Mutations in a nanobody designed against a TetR/AcrR family regulator

The target is a TetR/AcrR family transcriptional regulator from Pseudomonadota, possibly a single domain of it: MEPADLLERCYPGRRSESKKHILRCALALFNEHGVEATTIDTIRAESEMSVGAIYHHFENKEGLVAALYMAALEDQARLREYYLSDISTTREWVYAMVNSYVDWVVSQPDWARFQYQARFAVAKSGF

The starting binder is a nanobody of 117 residues: QVQLQESGGGLVEAGGSLRLSCLGSGLFSSLRIVGWFRQAPGKEREFVASIRLNGDGTNYADSVKGRFTISRDNAKNTVYLQMSSLKPEDTAVYYCAGLDSYGNQVWGQGTQVTVSS

In silico complex, binder last:
């Protein structure tokens, strides 16, 4: 049974629980207040993790944003490859590319919202 | 970034065989799927075959099933299209395309395959 939660798919198991917890809190705060308005201290307070633990996993806020962005891209790629697993025409290839993205956005609206707002910041960082 | 270069095209008699190669350079490891497409004069580019570079998935157009085999050698950054039982209607420019983790597609410049009757 594949986990329904995106972060559980990306980081399976208990060894990544602190990392997933920080990422969940960060995603929620970025969506609620925006990436610029959200600080590491706000994430520390919400996650109840130390600043040191957060920096251990992500180095800085830009690293945390990049980690969330990459998780979203990886999950999009997972779904896209699933749609491409049984195709035989150019039309089916094009539909798999388009439909996997649309279905991903519908199924992961918070992640899609985050990715949209973070897109220009990640591009500027040379990620 | 990744760059793709096709090779192995040429003139072959109907019923014959060719093997096309798609050699990648640069960030070939960033690709997740490689596909072959073809375009005959005056026609739209059409899907031929695809392979997942992680090992387990191939797809073929109905018109080539049983005659063409796609394969990979990740150590050589290369994807192959083995074509057999070739027909005049297989005549086209053959392109390889790579699909990366970000959903971007990259294309090679193409190699001509001509099947004479």
């Amino acid at each position: 049974m594949e986990p329904a939660d995106l972060l559980e798919r990306c980081y399976p198991g208990r060894r990544s629980e602190s990392k997933k917890h920080i990422l969940r809190c960060a995603l929620a705060l970025f969506n609620e207040h925006g990436v610029e308005a959200t600080t590491i201290d706000t994430i520390r307070a919400e996650s109840e993790m130390s600043v040191g633990a957060i920096y251990h996993h992500f180095e800085n806020k830009e690293g945390l944003v990049a980690a969330l962005y990459m998780a979203a891209l990886e999950d999009q790629a997972r779904l896209r490859e699933y749609y491409l697993s049984d195709i035989s025409t150019t039309r089916e290839w094009v539909y798999a590319m388009v439909n996997s993205y649309v279905d991903w956005v519908v199924s992961q609206p918070d992640w899609a919202r985050f990715q949209y707002q973070a897109r220009f910041a990640v591009a500027k960082s040379g990620f | 970034q990744v760059q793709l270069q096709e090779s192995g095209g040429g003139l072959v008699e109907a019923g014959g065989s060719l093997r096309l190669s798609c050699l990648g350079s640069g960030l070939f490891s960033s690709l997740r799927i490689v596909g072959w497409f073809r375009q005959a004069p005056g026609k739209e580019r059409e899907f031929v075959a695809s392979i997942r570079l992680n090992g387990d998935g191939t797809n073929y157009a109905d018109s080539v099933k049983g005659r063409f085999t796609i394969s990979r050698d990740n150590a050589k950054n290369t994807v192959y299209l083995q074509m057999s039982s070739l027909k005049p209607e297989d005549t086209a420019v053959y392109y390889c395309a790579g699909l990366d983790s970000y959903g971007n597609q990259v294309w090679g410049q193409g190699t001509q395959v001509t099947v004479s009757s």

The site is a mostly helical surface with a loop at target residues 87 to 89. The target's Glu74, Arg80 and Glu81 supply charge, while Leu73, Leu84, Ile87, Trp93 and Met97 offer nonpolar surface. The nanobody meets it with all three CDRs and with framework residues including Phe37 and Phe47. Numbering is sequential along each chain and follows no antibody scheme. All structures and binding effects described here come from calculation rather than experiment.

The first design combines I33F in CDR1 with N59M in CDR2. Ile33 rests against the target's Glu81, Leu84 and Trp93, while Asn59 hydrogen bonds to the target backbone at Leu84 and Ile87 and touches Ile87. The result is a large predicted loss, with no reliable binding pose. Phenylalanine may crowd the interface, and methionine cannot make the amide's hydrogen bonds, but the two effects are not separated.

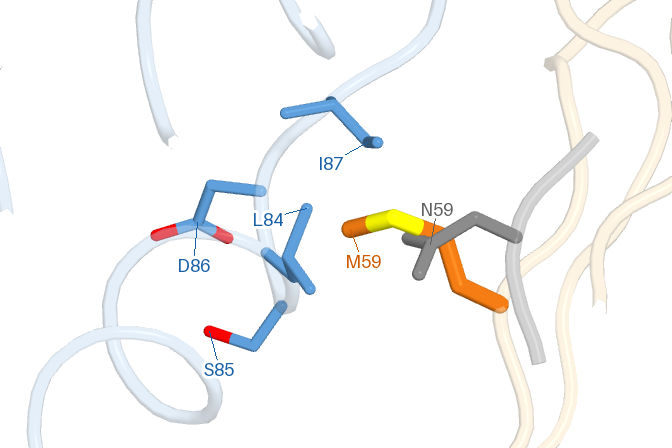
N59M beside target residues Leu84 to Ile87, with the old side chain in gray, the new one in orange and the target in blue. Throughout, dashed lines are the polar contacts of just the one model drawn; a bond that most other predictions lack is treated as absent in the text.

G103D, also made on the starting design, replaces a CDR3 glycine that only grazes the target's Arg80 and Met97. A large predicted loss follows, and the complex cannot be modelled with confidence. Although aspartate could in principle pair with Arg80, the loop may need glycine's small size or backbone freedom.

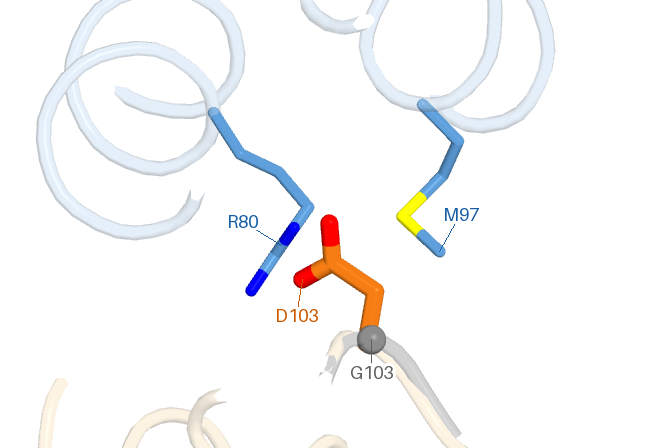
G103D overlaid on the earlier pose, near the target's Arg80 and Met97.

N59P removes the amide that hydrogen bonds to the target backbone at Leu84 and Ile87. It gives a predicted gain and becomes the best design so far. Pro59 lies against the target's Ser85 and Ile87, and the binder's Arg52, already touching the target's Glu81, now forms a salt bridge with it. The compact ring may fit this edge of the site well enough to offset the lost hydrogen bonds.

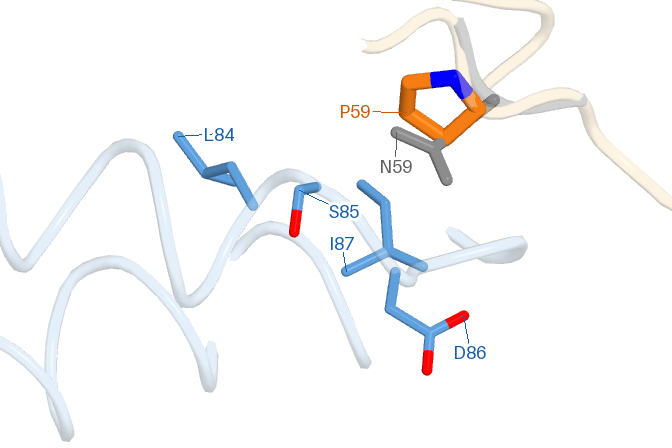
N59P with the target's Leu84, Ser85, Asp86 and Ile87.

On that background, S101T changes a CDR3 serine that makes a backbone hydrogen bond to the target's Arg80. The outcome is a predicted gain, and the mutation is carried forward. Thr101 keeps the hydrogen bond and also touches the target's Leu73, so the added methyl group probably supplies useful nonpolar contact.

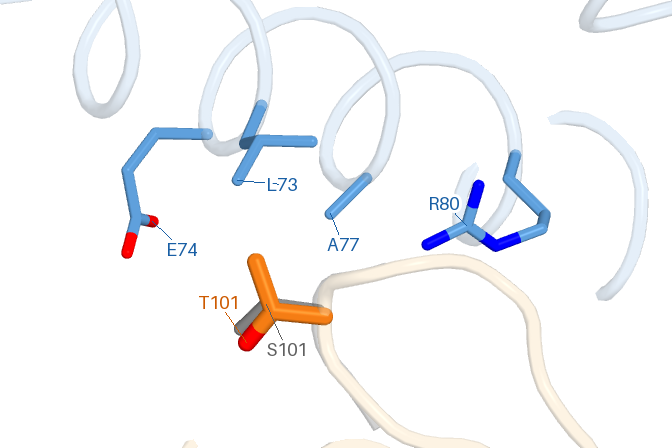
S101T with the target's Leu73, Glu74, Ala77 and Arg80.

The next design adds N54R and Y102A. Asn54 in CDR2 has no persistent contact with the target, and Tyr102 in CDR3 leans on the target's Leu73. Together they yield a predicted gain, so the best design so far now carries N54R, N59P, S101T and Y102A. Arg54 makes no lasting contact either, and Ala102 still touches Leu73. The aromatic ring appears dispensable, but the contacts do not explain the gain, and neither mutation can be credited alone.

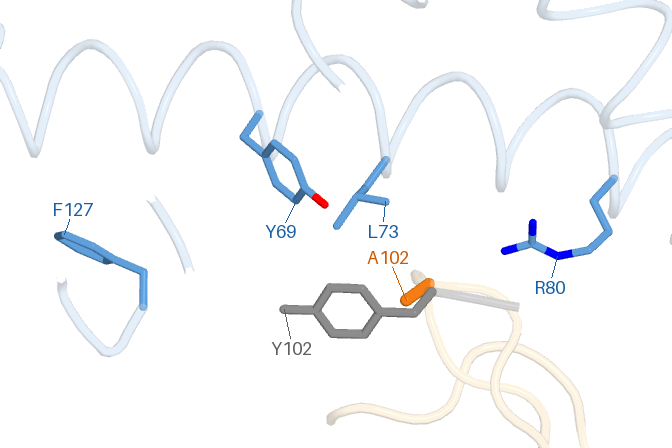
Y102A with the target's Tyr69, Leu73, Arg80 and Phe127.

R32P is then paired with D100E. Arg32 in CDR1 forms salt bridges with the target's Glu74 and Glu81 and lies against Ala77, while Asp100 in CDR3 makes a backbone hydrogen bond to the target's Arg80. The pair produces a large predicted loss and no dependable pose. Proline cannot form those salt bridges, a plausible cause, though the longer side chain at position 100 may also contribute.

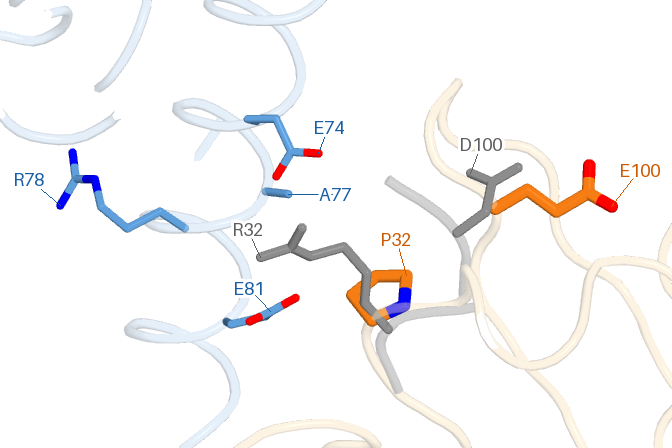
The R32P and D100E design overlaid on the earlier pose, near the target's Glu74, Ala77, Arg78 and Glu81.

P59V exchanges the ring that sits on the target's Ser85 and Ile87 for a branched side chain of similar size. This brings a large predicted loss, leaving the binder's placement uncertain. Nonpolar character alone seems insufficient here, since valine offers neither proline's constrained shape nor asparagine's hydrogen bonds.

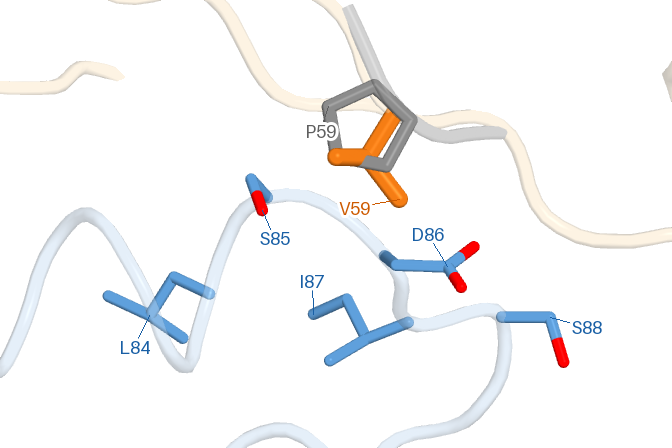
P59V overlaid on the earlier pose, beside target residues Leu84 to Ser88.

L99F enlarges the CDR3 residue that contacts the target's Met97. The predicted loss is large, and no convincing complex emerges. Both side chains are hydrophobic, which suggests that the wider, rigid ring fits poorly in the space leucine occupies.

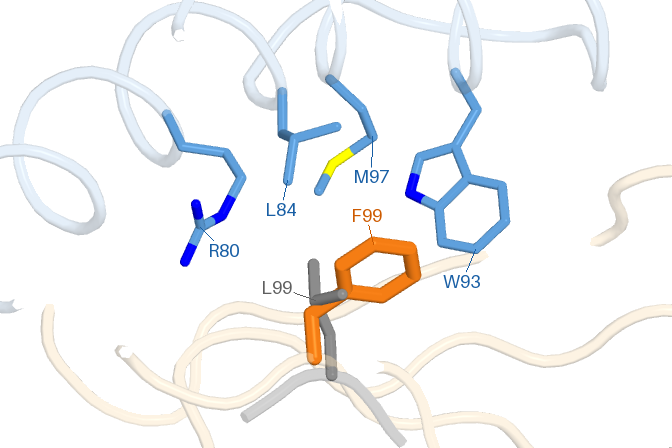
L99F with the target's Arg80, Leu84, Trp93 and Met97.

A102D puts a carboxylate where Ala102 touches the target's Leu73. The design shows a large predicted loss, without a trustworthy pose. Because both tyrosine and alanine are accommodated at this position, size is an unlikely cause. A negative charge against leucine is the more probable difficulty.

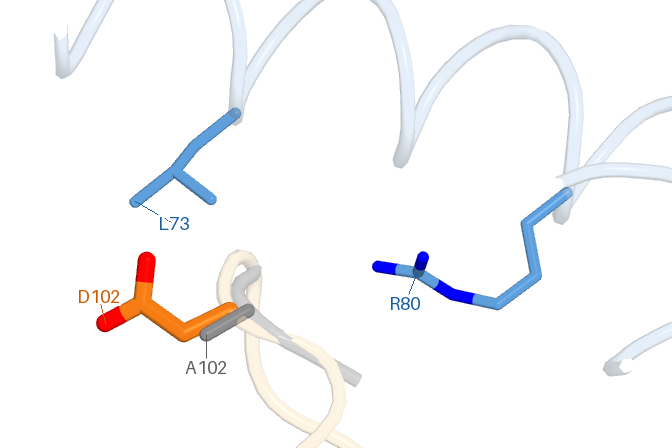
A102D overlaid on the earlier pose, near the target's Leu73 and Arg80.

G103F places an aromatic ring at the glycine that lightly brushes the target's Arg80 and Met97. It causes a large predicted loss, and the binding pose is unresolved. With both an acidic and a hydrophobic replacement disfavored, limited room or a need for glycine's flexibility is a better explanation than polarity.

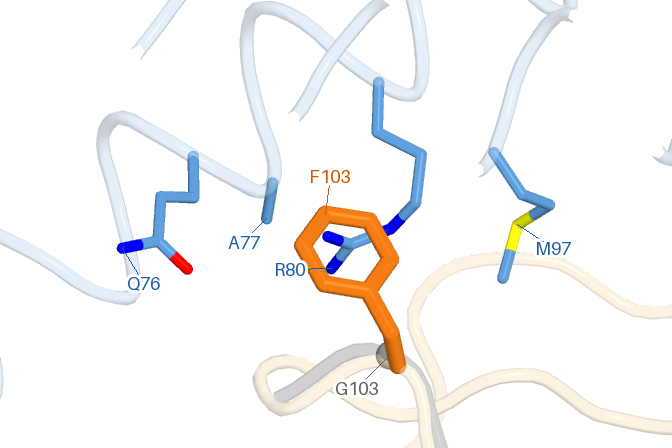
G103F overlaid on the earlier pose, near the target's Gln76, Ala77, Arg80 and Met97.

R52Y replaces the CDR2 arginine that forms a salt bridge with the target's Glu81. Here the calculation returns a large predicted loss and no well-defined complex. Tyrosine can donate a hydrogen bond but has no positive charge, so the loss probably reflects the missing ion pair.

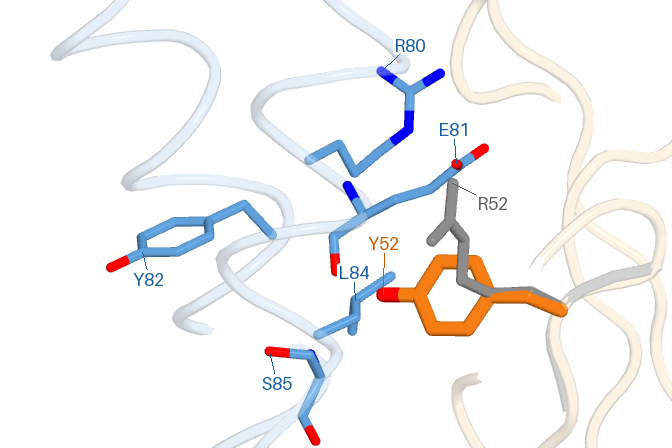
R52Y overlaid on the earlier pose, near the target's Arg80, Glu81, Tyr82, Leu84 and Ser85.

G103D is next made on the best design so far, where Gly103 still has only marginal contact with the target's Arg80 and Met97. As on the starting design, it gives a large predicted loss with no reliable pose. The neighboring changes at positions 101 and 102 do not appear to make aspartate any easier to accommodate.

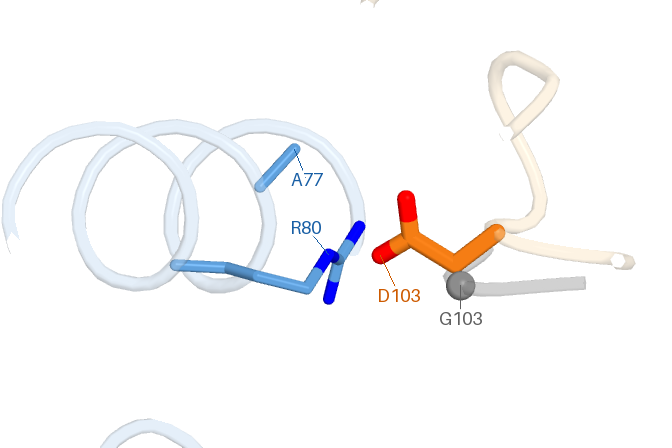
G103D overlaid on the earlier pose, near the target's Ala77 and Arg80.

R32W substitutes an indole for the arginine that links the target's Glu74 and Glu81 and covers Ala77. A large predicted loss results, and the binder finds no clear position. Tryptophan offers ample packing surface but no charge. This single mutation supports the inference that the acidic patch needs a cationic partner, although the ring's bulk may matter too.

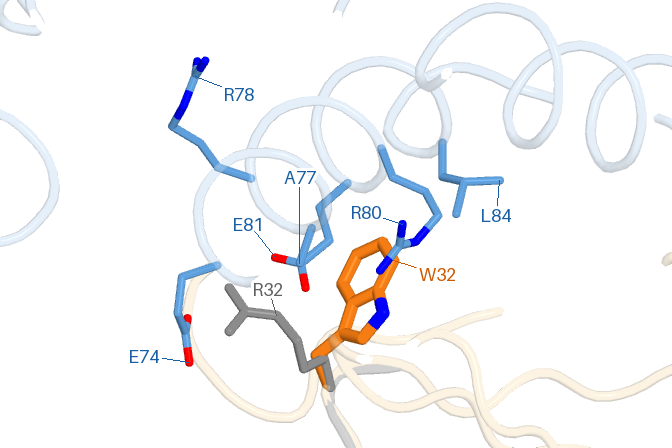
R32W overlaid on the earlier pose, near the target's Glu74, Ala77, Arg78 and Glu81.

P59N restores the original residue in place of the proline that contacts the target's Ser85 and Ile87. Predicted binding is essentially unchanged, and Pro59 is retained. Asn59 recovers its hydrogen bonds to the target backbone at Leu84 and Ile87 and its contact with Ile87. The two residues seem to be alternative ways to engage this loop, and proline's earlier advantage is not evident on this background.

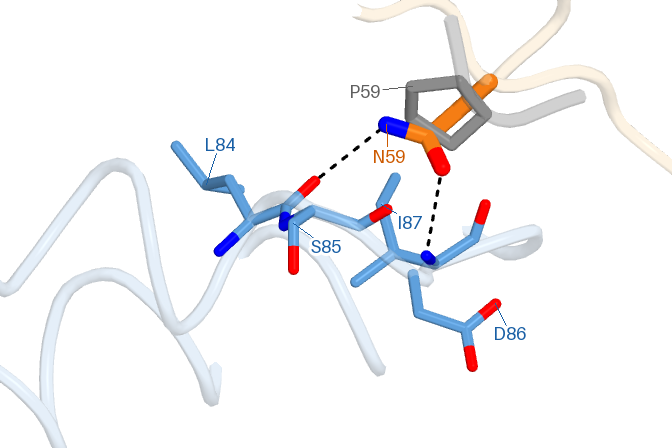
P59N with the target's Leu84, Ser85, Asp86 and Ile87.

R32K and I33V alter adjacent CDR1 residues. Arg32 pairs with the target's Glu74 and Glu81, and Ile33 fits against the target's Glu81, Leu84 and Trp93. These conservative changes lead to a large predicted loss, with no credible pose. Lysine keeps the charge but may not span both glutamates as arginine does, and valine may leave a gap in the packing. Either or both could be responsible.

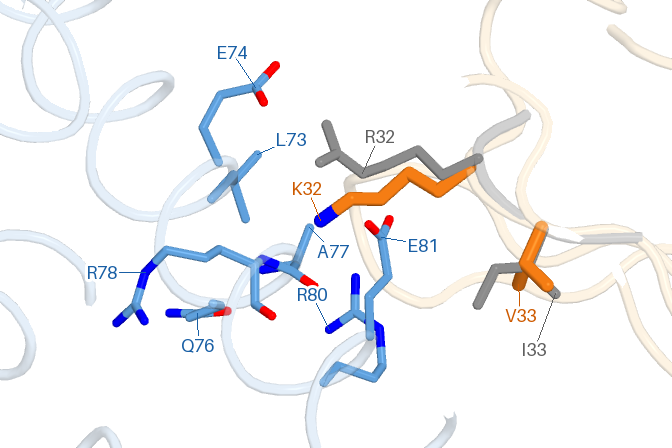
The R32K and I33V design overlaid on the earlier pose, near the target's Glu74, Ala77, Arg80 and Glu81.

L99T and D100K are combined in CDR3, where Leu99 touches the target's Met97 and Asp100 makes a backbone hydrogen bond to the target's Arg80. The combination incurs a large predicted loss and cannot be placed with confidence. Threonine offers less nonpolar surface than leucine, and lysine brings a positive charge near Arg80. Their separate effects are unknown.

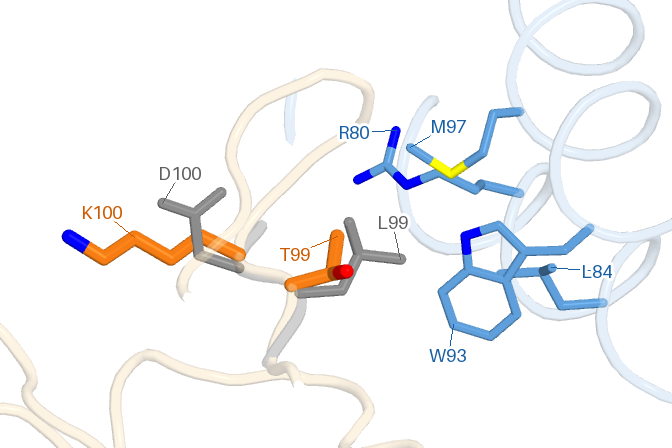
The L99T and D100K design overlaid on the earlier pose, near the target's Arg80, Leu84, Trp93 and Met97.

P59D is paired with T101V. Pro59 rests on the target's Ser85 and Ile87, while Thr101 now touches the target's Leu73 and Glu74 and keeps its backbone hydrogen bond to Arg80. The outcome is a large predicted loss with an uncertain pose. Aspartate, unlike asparagine, cannot donate side-chain hydrogen bonds to backbone carbonyls, and valine lacks the hydroxyl shared by serine and threonine. The loss cannot be assigned to either one.

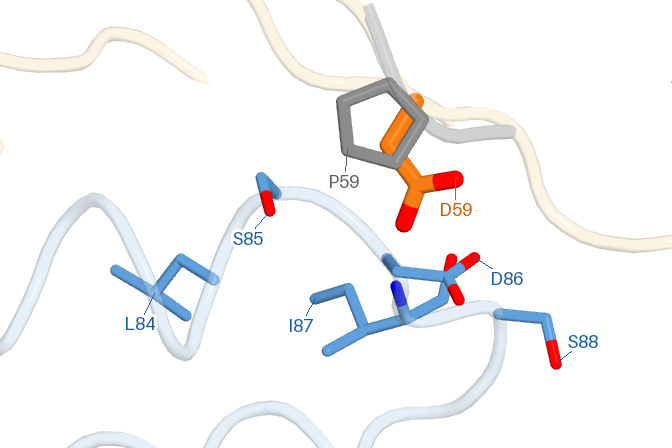
P59D overlaid on the earlier pose, beside target residues Leu84 to Ser88.

The best design overall carries N54R, N59P, S101T and Y102A, and shows a large predicted gain over the start, with a confidently modelled interface. Its sequence is: QVQLQESGGGLVEAGGSLRLSCLGSGLFSSLRIVGWFRQAPGKEREFVASIRLRGDGTPYADSVKGRFTISRDNAKNTVYLQMSSLKPEDTAVYYCAGLDTAGNQVWGQGTQVTVSS

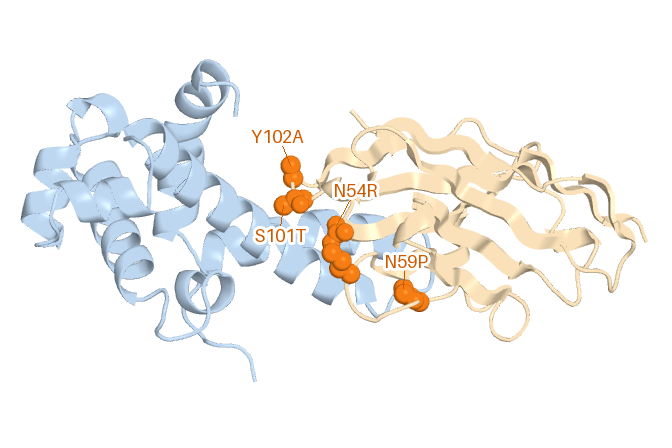
The whole final complex, with the target in pale blue, the binder in pale orange and the side chains that differ from the start as orange spheres.

Against this target, the predictions favor arginine at binder positions 32 and 52, facing the acidic patch formed by the target's Glu74 and Glu81. They also favor keeping the aliphatic Ile33 against the target's Leu84 and Trp93, and Leu99 against its Met97, although Ile33 is changed only alongside other mutations. The framework contributes Phe37 and Phe47 against the target's Trp93, with Phe47 also covering the adjoining loop, and Arg45 and Phe47 make backbone hydrogen bonds to the target's Thr90. These framework residues are untested by mutation.

At binder position 59, the predictions favor proline or asparagine. In CDR3 they favor Asp100 and Thr101, with their backbone hydrogen bonds to the target's Arg80, followed by an uncharged residue at 102 next to the target's Leu73, and glycine at 103. The changes to avoid, by the same predictions, are aromatic replacements for either arginine or for Leu99, valine at 59, aspartate at 102, and acidic or bulky side chains at 103.